Fitting a minibinder to the helical face of a Shapirobacteria nucleotidyltransferase

The site on this nucleotidyltransferase from Candidatus Shapirobacteria is a helical surface where hydrocarbon side chains lie among charged ones. A binder must cover the nonpolar area without stranding those charges away from water. All structures here are computed, and each change in binding is a model's judgement of the interface, not a measurement.

Target sequence: MGILNLGIDSQAVSRLEEVLQISPTSIIKDSAIQRFEFCMDLTWKILKTILEQEHGIIVKSPKETFKMAYQNKLINYDQKWIDFVDLRNNTVHTYNEELANQTFSQLPGFLILVKKLINSLNKQK

Starting binder, 63 residues in three helices: MSLPEEYREGDKKAQEGMEKVQEIIKKNGPRSPEAIEAFINVVRNALKPLGVTDEEFDEVMKQ

Each mutant is built on and compared with the template, the best design so far. Mutated residues belong to the binder, and the partners they touch belong to the target.

1. P33D+V52F. P33, in helix 2, has no lasting partner, while the loop residue V52 touches the target's L16 and L20. The pair is predicted to be favorable and becomes the template. D33 forms a salt bridge with K125, and F52 lies against L111 instead. Either the charge pairing or the larger nonpolar surface could account for the gain.

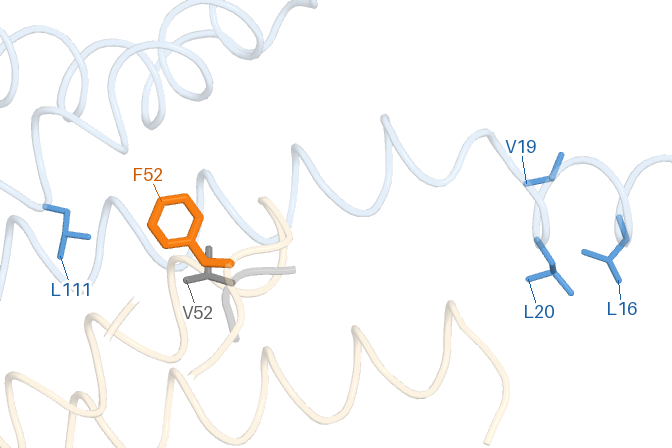
V52F beside target L16, V19, L20 and L111, with the old side chain gray, the new one orange and target residues blue. Each close-up shows one of several predicted models, with close polar atoms joined by dashes; a bond that most other predictions lack is treated as absent in the text.

2. F39M+F52A. F39, in helix 2, rests on the target's L42, I46, V114 and I118, and F52 on L111. With these mutations, the modelled complex forms far less readily, so the template stands. M39 trades V114 for L117, and A52 loses touch with the target. Removing both rings probably leaves nonpolar surface poorly covered.

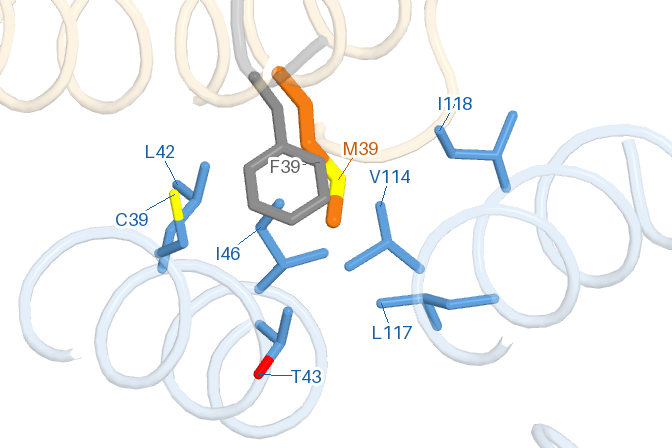
F39M among target L42, I46, V114, L117 and I118.

3. Y7F+V21L+R31L+V43L. In helix 1, Y7 touches the target's I27 and I28, and V21 touches L42. The loop residue R31 makes a salt bridge with E54 and hydrogen bonds around Q124, while V43 in helix 2 meets C39 and V114. Predicted binding rises, and this mutant becomes the template. F7 only grazes R35, L21 adds I46, L43 keeps C39, and L31 nestles among I50, E54, L121 and Q124. Added nonpolar contact may outweigh the lost polar bonds, though no mutation can be credited alone.

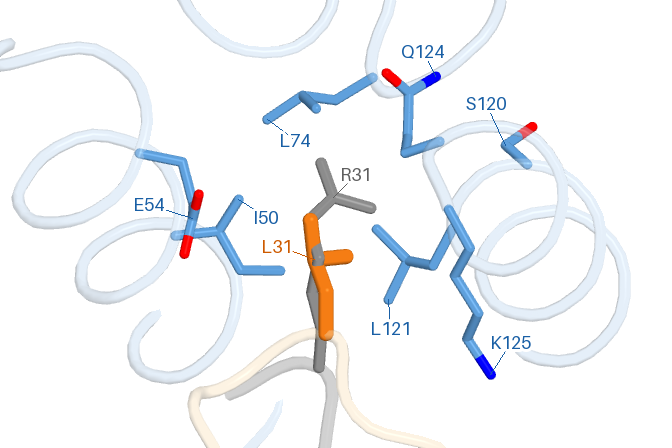
R31L near target I50, E54, L121, Q124 and K125.

4. F7Y+I25T+V42W+L43Y. F7 brushes the target's R35, and I25 in helix 1 brushes I46, T49 and Q53. In helix 2, V42 lies on F38 and L42, and L43 on C39. The set seems to hurt predicted binding severely and is discarded. The model cannot place this mutant reliably, so its contacts are unknown. Large rings at neighboring interface positions plausibly crowd the target.

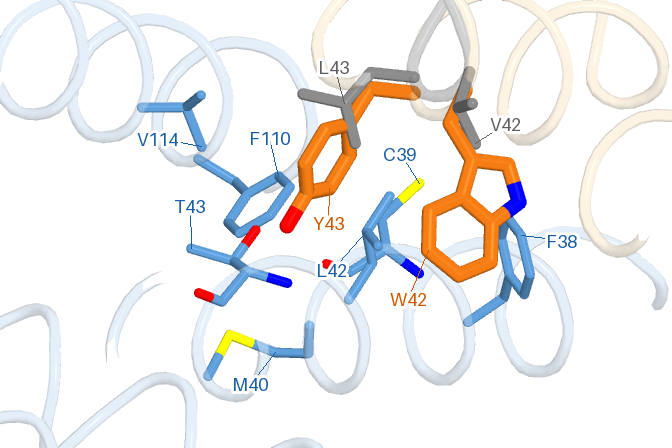
L43Y and V42W, laid onto the template's pose, near target F38, C39, L42 and T43.

5. I36T+A46D+F52V+M61Q. In helix 2, I36 lightly meets the target's I118, L121, N122 and K125, and A46 touches F38 and hydrogen-bonds to R35 through the backbone. F52 covers L107, P108 and L111, and M61 in helix 3 holds K115. After these mutations, the expected affinity is much lower, and the template is unchanged. T36 hydrogen-bonds to K125 and D46 forms a salt bridge with R35, but V52 retains only L111 and Q61 loosens from K115. The new polar bonds apparently cannot repay the lost packing and the cost of drawing a carboxylate out of water.

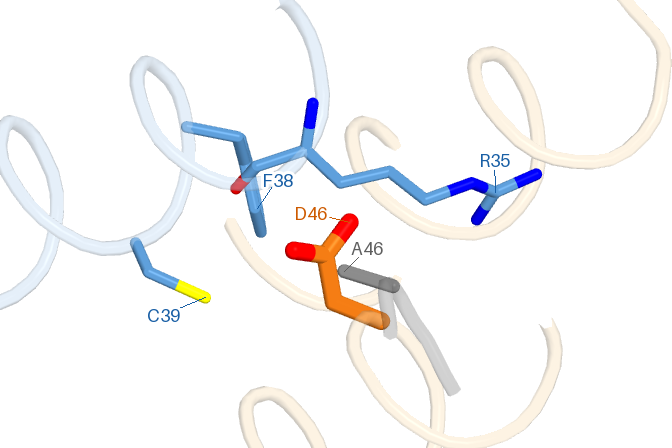
A46D beside target R35, F38 and C39.

6. L43S+L47V. Both leucines lie in helix 2 against the target's C39, and L47 also reaches L107 and L111. The prediction is strongly unfavorable, and the leucines stay. No dependable bound arrangement emerges. Shortening both side chains, and making one polar, probably hollows out the middle of the interface.

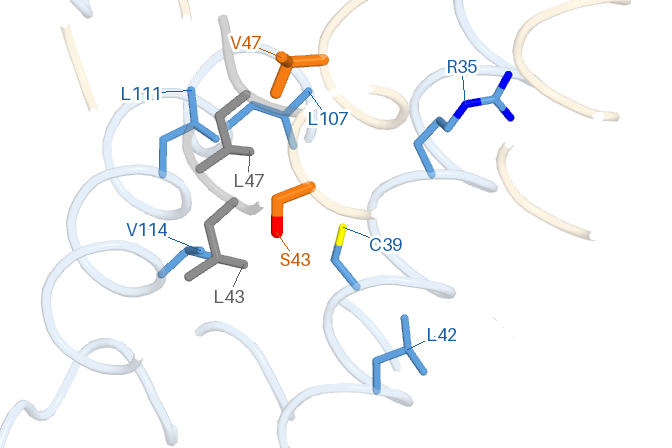
L47V and L43S near target C39, L42, L107 and L111.

7. G10S+V42I+V60I. G10, in helix 1, has no persistent partner. V42 touches the target's F38 and L42, and V60 in helix 3 touches L111 and I112. The complex is predicted to form more readily, making this the new template. S10 hydrogen-bonds to R35, and both isoleucines keep the valines' partners. The hydroxyl may help, as may the extra carbons filling existing contacts.

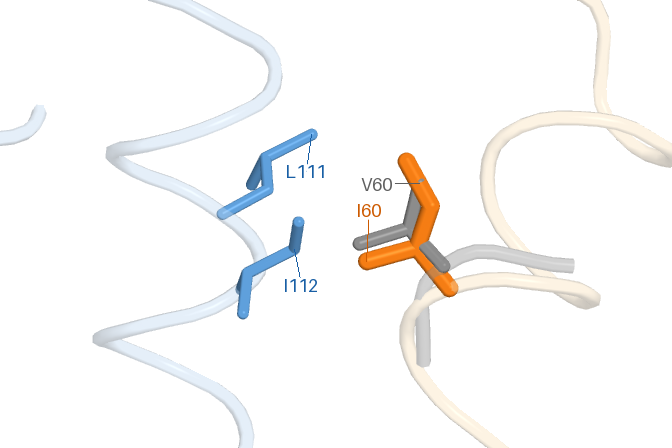
V60I beside target L111 and I112.

8. I36Y+F57M. I36 skims the target around I118 and L121, and F57 in helix 3 leans on L111. Computed binding drops sharply, so neither mutation is kept. Y36 settles against I118, N122 and K125, while M57 disengages. The binder's L31 also loses L121, and its F39 loses T43 and V114, suggesting that the changes unseat neighboring contacts.

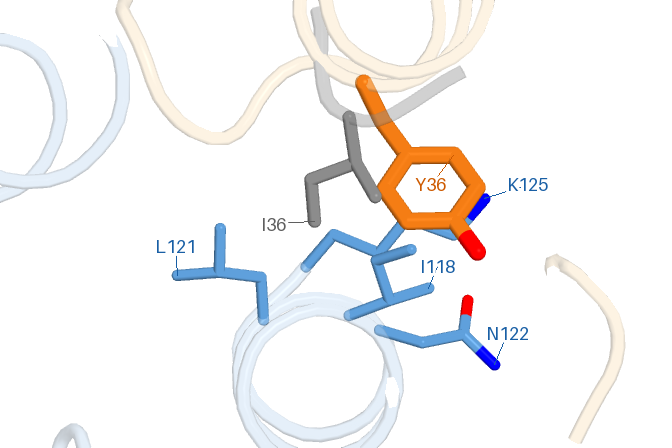
I36Y beside target I118, L121, N122 and K125.

9. F52L+F57L. Both phenylalanines touch the target's L111, with F52 extending to L107 and P108. In the model, the pair seems to hurt binding greatly, and the template stands. Neither leucine maintains contact with the target. Nonpolar character alone appears insufficient here, perhaps because leucine lacks the ring's reach and breadth.

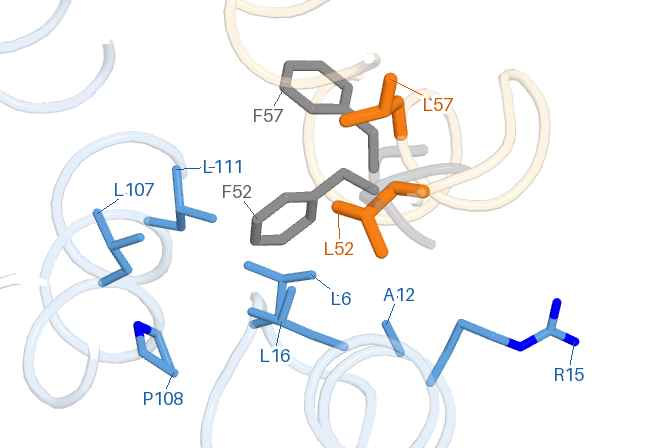
F52L and F57L near target L107, P108 and L111.

10. S10R+D11P+P30K+L31I. In helix 1, S10 hydrogen-bonds to the target's R35 and D11 forms a salt bridge with it. In the loop, P30 touches T49, I50 and Q53, and L31 touches I50, E54, L121 and Q124. The predicted affinity is lower, and the mutant is set aside. R10 and P11 both let go of R35, K30 moves to E54, and I31 keeps I50 and L121. Losing the bonds to R35 is a likely cost, and proline may also distort the helix.

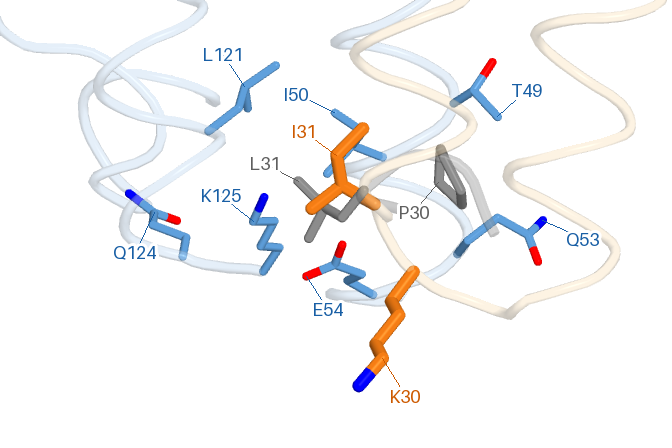
L31I and P30K near target T49, I50, Q53, E54 and L121.

11. A14M+N45H. A14, in helix 1, touches the target's F38, and N45 in helix 2 grazes R35. The modelled effect is favorable, and both mutations enter the template. M14 spans R35 and F38, while H45 remains marginal. Methionine covering the arginine's hydrocarbon stem and the nearby ring is a plausible explanation, although it is not tested alone.

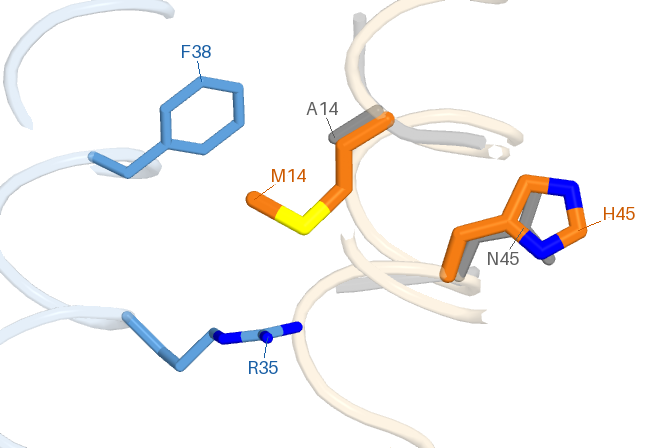
A14M and N45H beside target R35 and F38.

12. F7Q+M14E+L47W. F7 now lies on the target's S31 and R35, M14 on R35 and F38, and L47 on C39, L107 and L111. Upon mutation, the complex is expected to form much less readily, and the template is retained. Q7 hydrogen-bonds to Q34, E14 forms a salt bridge with R35, and W47 adds F110. These gains may be offset by lost nonpolar cover over R35, or by tryptophan's bulk shifting the binder, whose L3 and L50 lose P24 and I28 respectively.

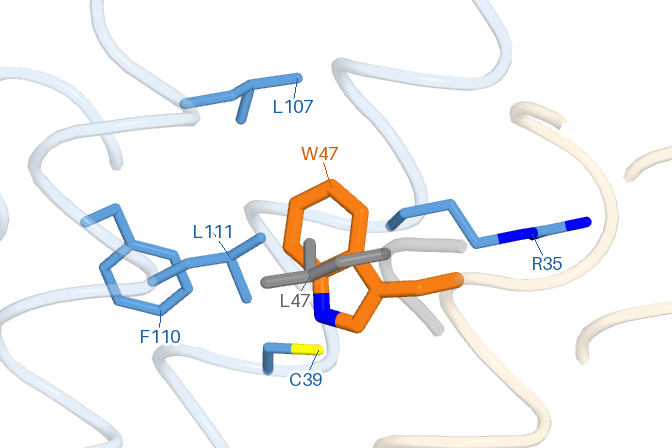
L47W among target C39, L107, F110 and L111.

13. S10G+I25M+F39Y. S10 hydrogen-bonds to the target's R35, I25 sits loosely near T49, and F39 contacts L42, T43, I46, V114 and I118. Predicted binding falls steeply, and the mutant is dropped. G10 gives up the hydrogen bond, M25 rests on T49, and Y39 keeps the ring's partners while adding L117 and a hydrogen bond to T43. The contacts explain so large a loss poorly, though burying a hydroxyl in this nonpolar pocket may be costly.

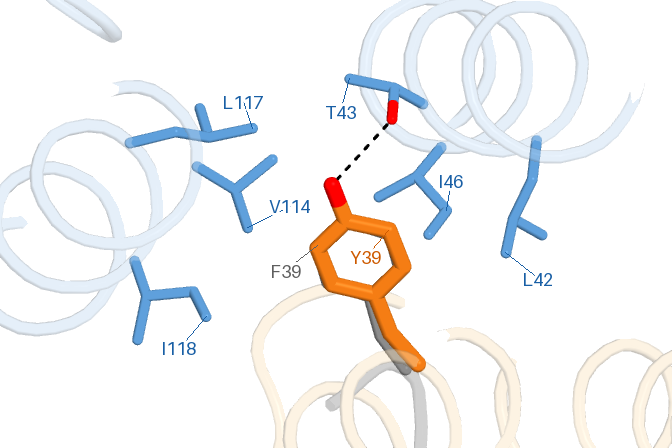
F39Y among target L42, T43, I46, V114, L117 and I118.

14. D11W+I36Q+L50M+F57M. D11 pairs with the target's R35, I36 touches I118, and F57 touches L111. L50, in helix 2, covers I28, S31, A32 and R35. The combination seems to hurt computed binding and is not carried forward. W11 lies across Q34, R35 and F38, Q36 adds a hydrogen bond to N122, M50 exchanges S31 for L107, and M57 keeps L111. Since packing largely survives, the missing salt bridge is a reasonable suspect.

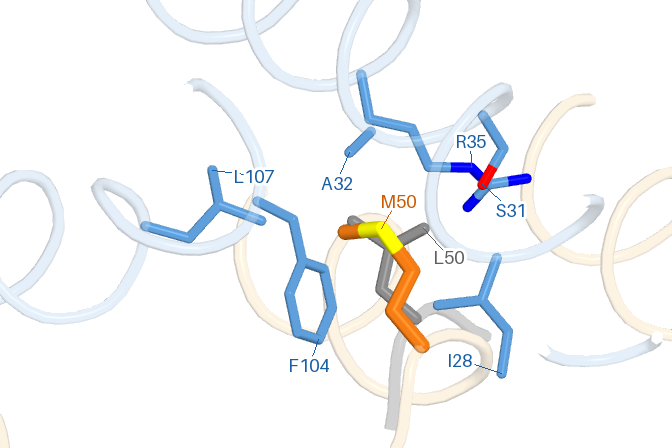
L50M near target I28, S31, A32, R35 and L107.

15. M18Q+P49F. M18, in helix 1, rests on the target's F38 and L42, and P49 in helix 2 skims I28 and R35. The modelled affinity is lower, leaving the template in place. Q18 keeps only F38, while F49 presses against I28, S31 and R35. The binder's D11 loses its salt bridge and A46 its backbone hydrogen bond, so the new ring may disturb R35. Glutamine probably also suits the nonpolar patch less well.

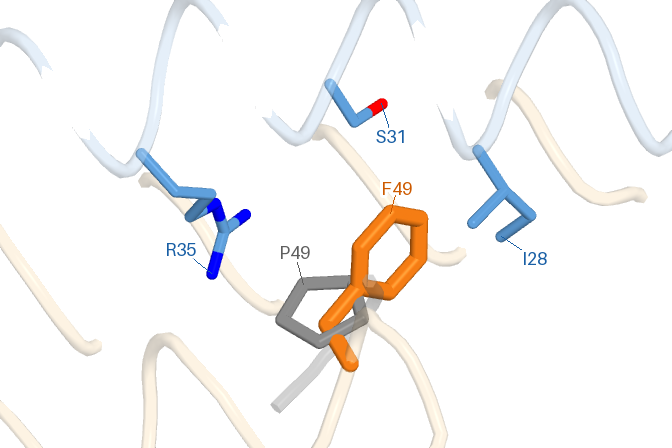
P49F beside target I28, S31 and R35.

16. S10D+S32H. S10 hydrogen-bonds to the target's R35, and the loop residue S32 brushes K125. The pair is predicted to be unfavorable and is not adopted. H32 stays peripheral, and D10 fails to engage R35 despite its opposite charge. The binder's F7 also loses S31 and R35. As with the other replacements of S10, the lost hydrogen bond may contribute.

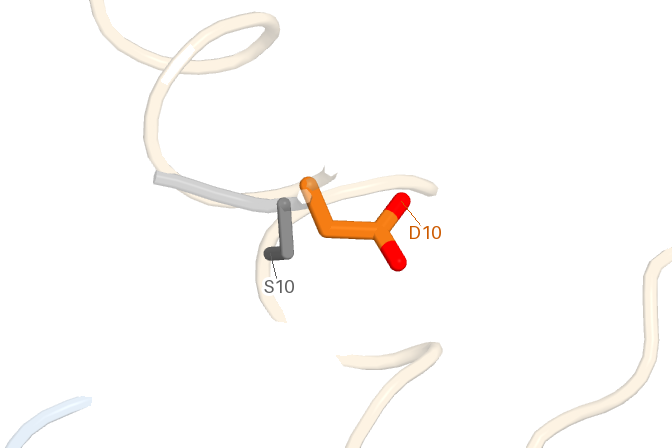
S10D, with the old binder laid onto the new pose and no target residue close enough to be drawn.

The best design overall is mutant 11, which carries Y7F+G10S+A14M+V21L+R31L+P33D+V42I+V43L+N45H+V52F+V60I. It is predicted to bind far better than the starting binder, and its interface is modelled with confidence.

Final binder: MSLPEEFRESDKKMQEGMEKLQEIIKKNGPLSDEAIEAFINILRHALKPLGFTDEEFDEIMKQ

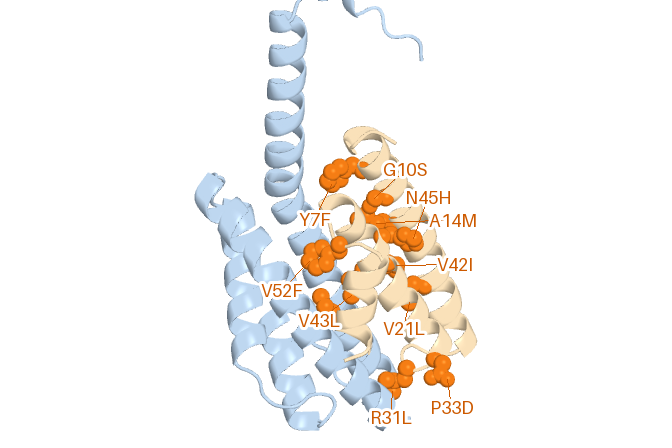
The whole final complex, with the target pale blue, the binder pale orange and side chains that differ from the start as orange spheres.

The predictions favor a continuous nonpolar face with a few well-placed polar groups, although every mutation is tested in company and single-position preferences remain inferences. At the center, they favor phenylalanine at binder position 39, in the pocket lined by the target's L42, I46, V114 and I118, and medium aliphatic side chains at binder positions 42, 43 and 47, over the target's F38, C39 and L107. The target's L111 is best covered by the binder's F52 and F57 rings together with I60. At one end, the binder's L31 fits against the target's I50 and L121, with D33 paired to K125.

Around the target's R35, the predictions favor serine at binder position 10 and aspartate at 11 for polar bonds, with F7, M14 and L50 supplying nonpolar cover and M18 continuing it over the target's F38. They disfavor mutants that shrink the aromatic residues or central leucines, force large rings into binder positions 42, 43 or 47, or put polar side chains at 14, 18, 36, 39 or 46, even when these make a new hydrogen bond or salt bridge.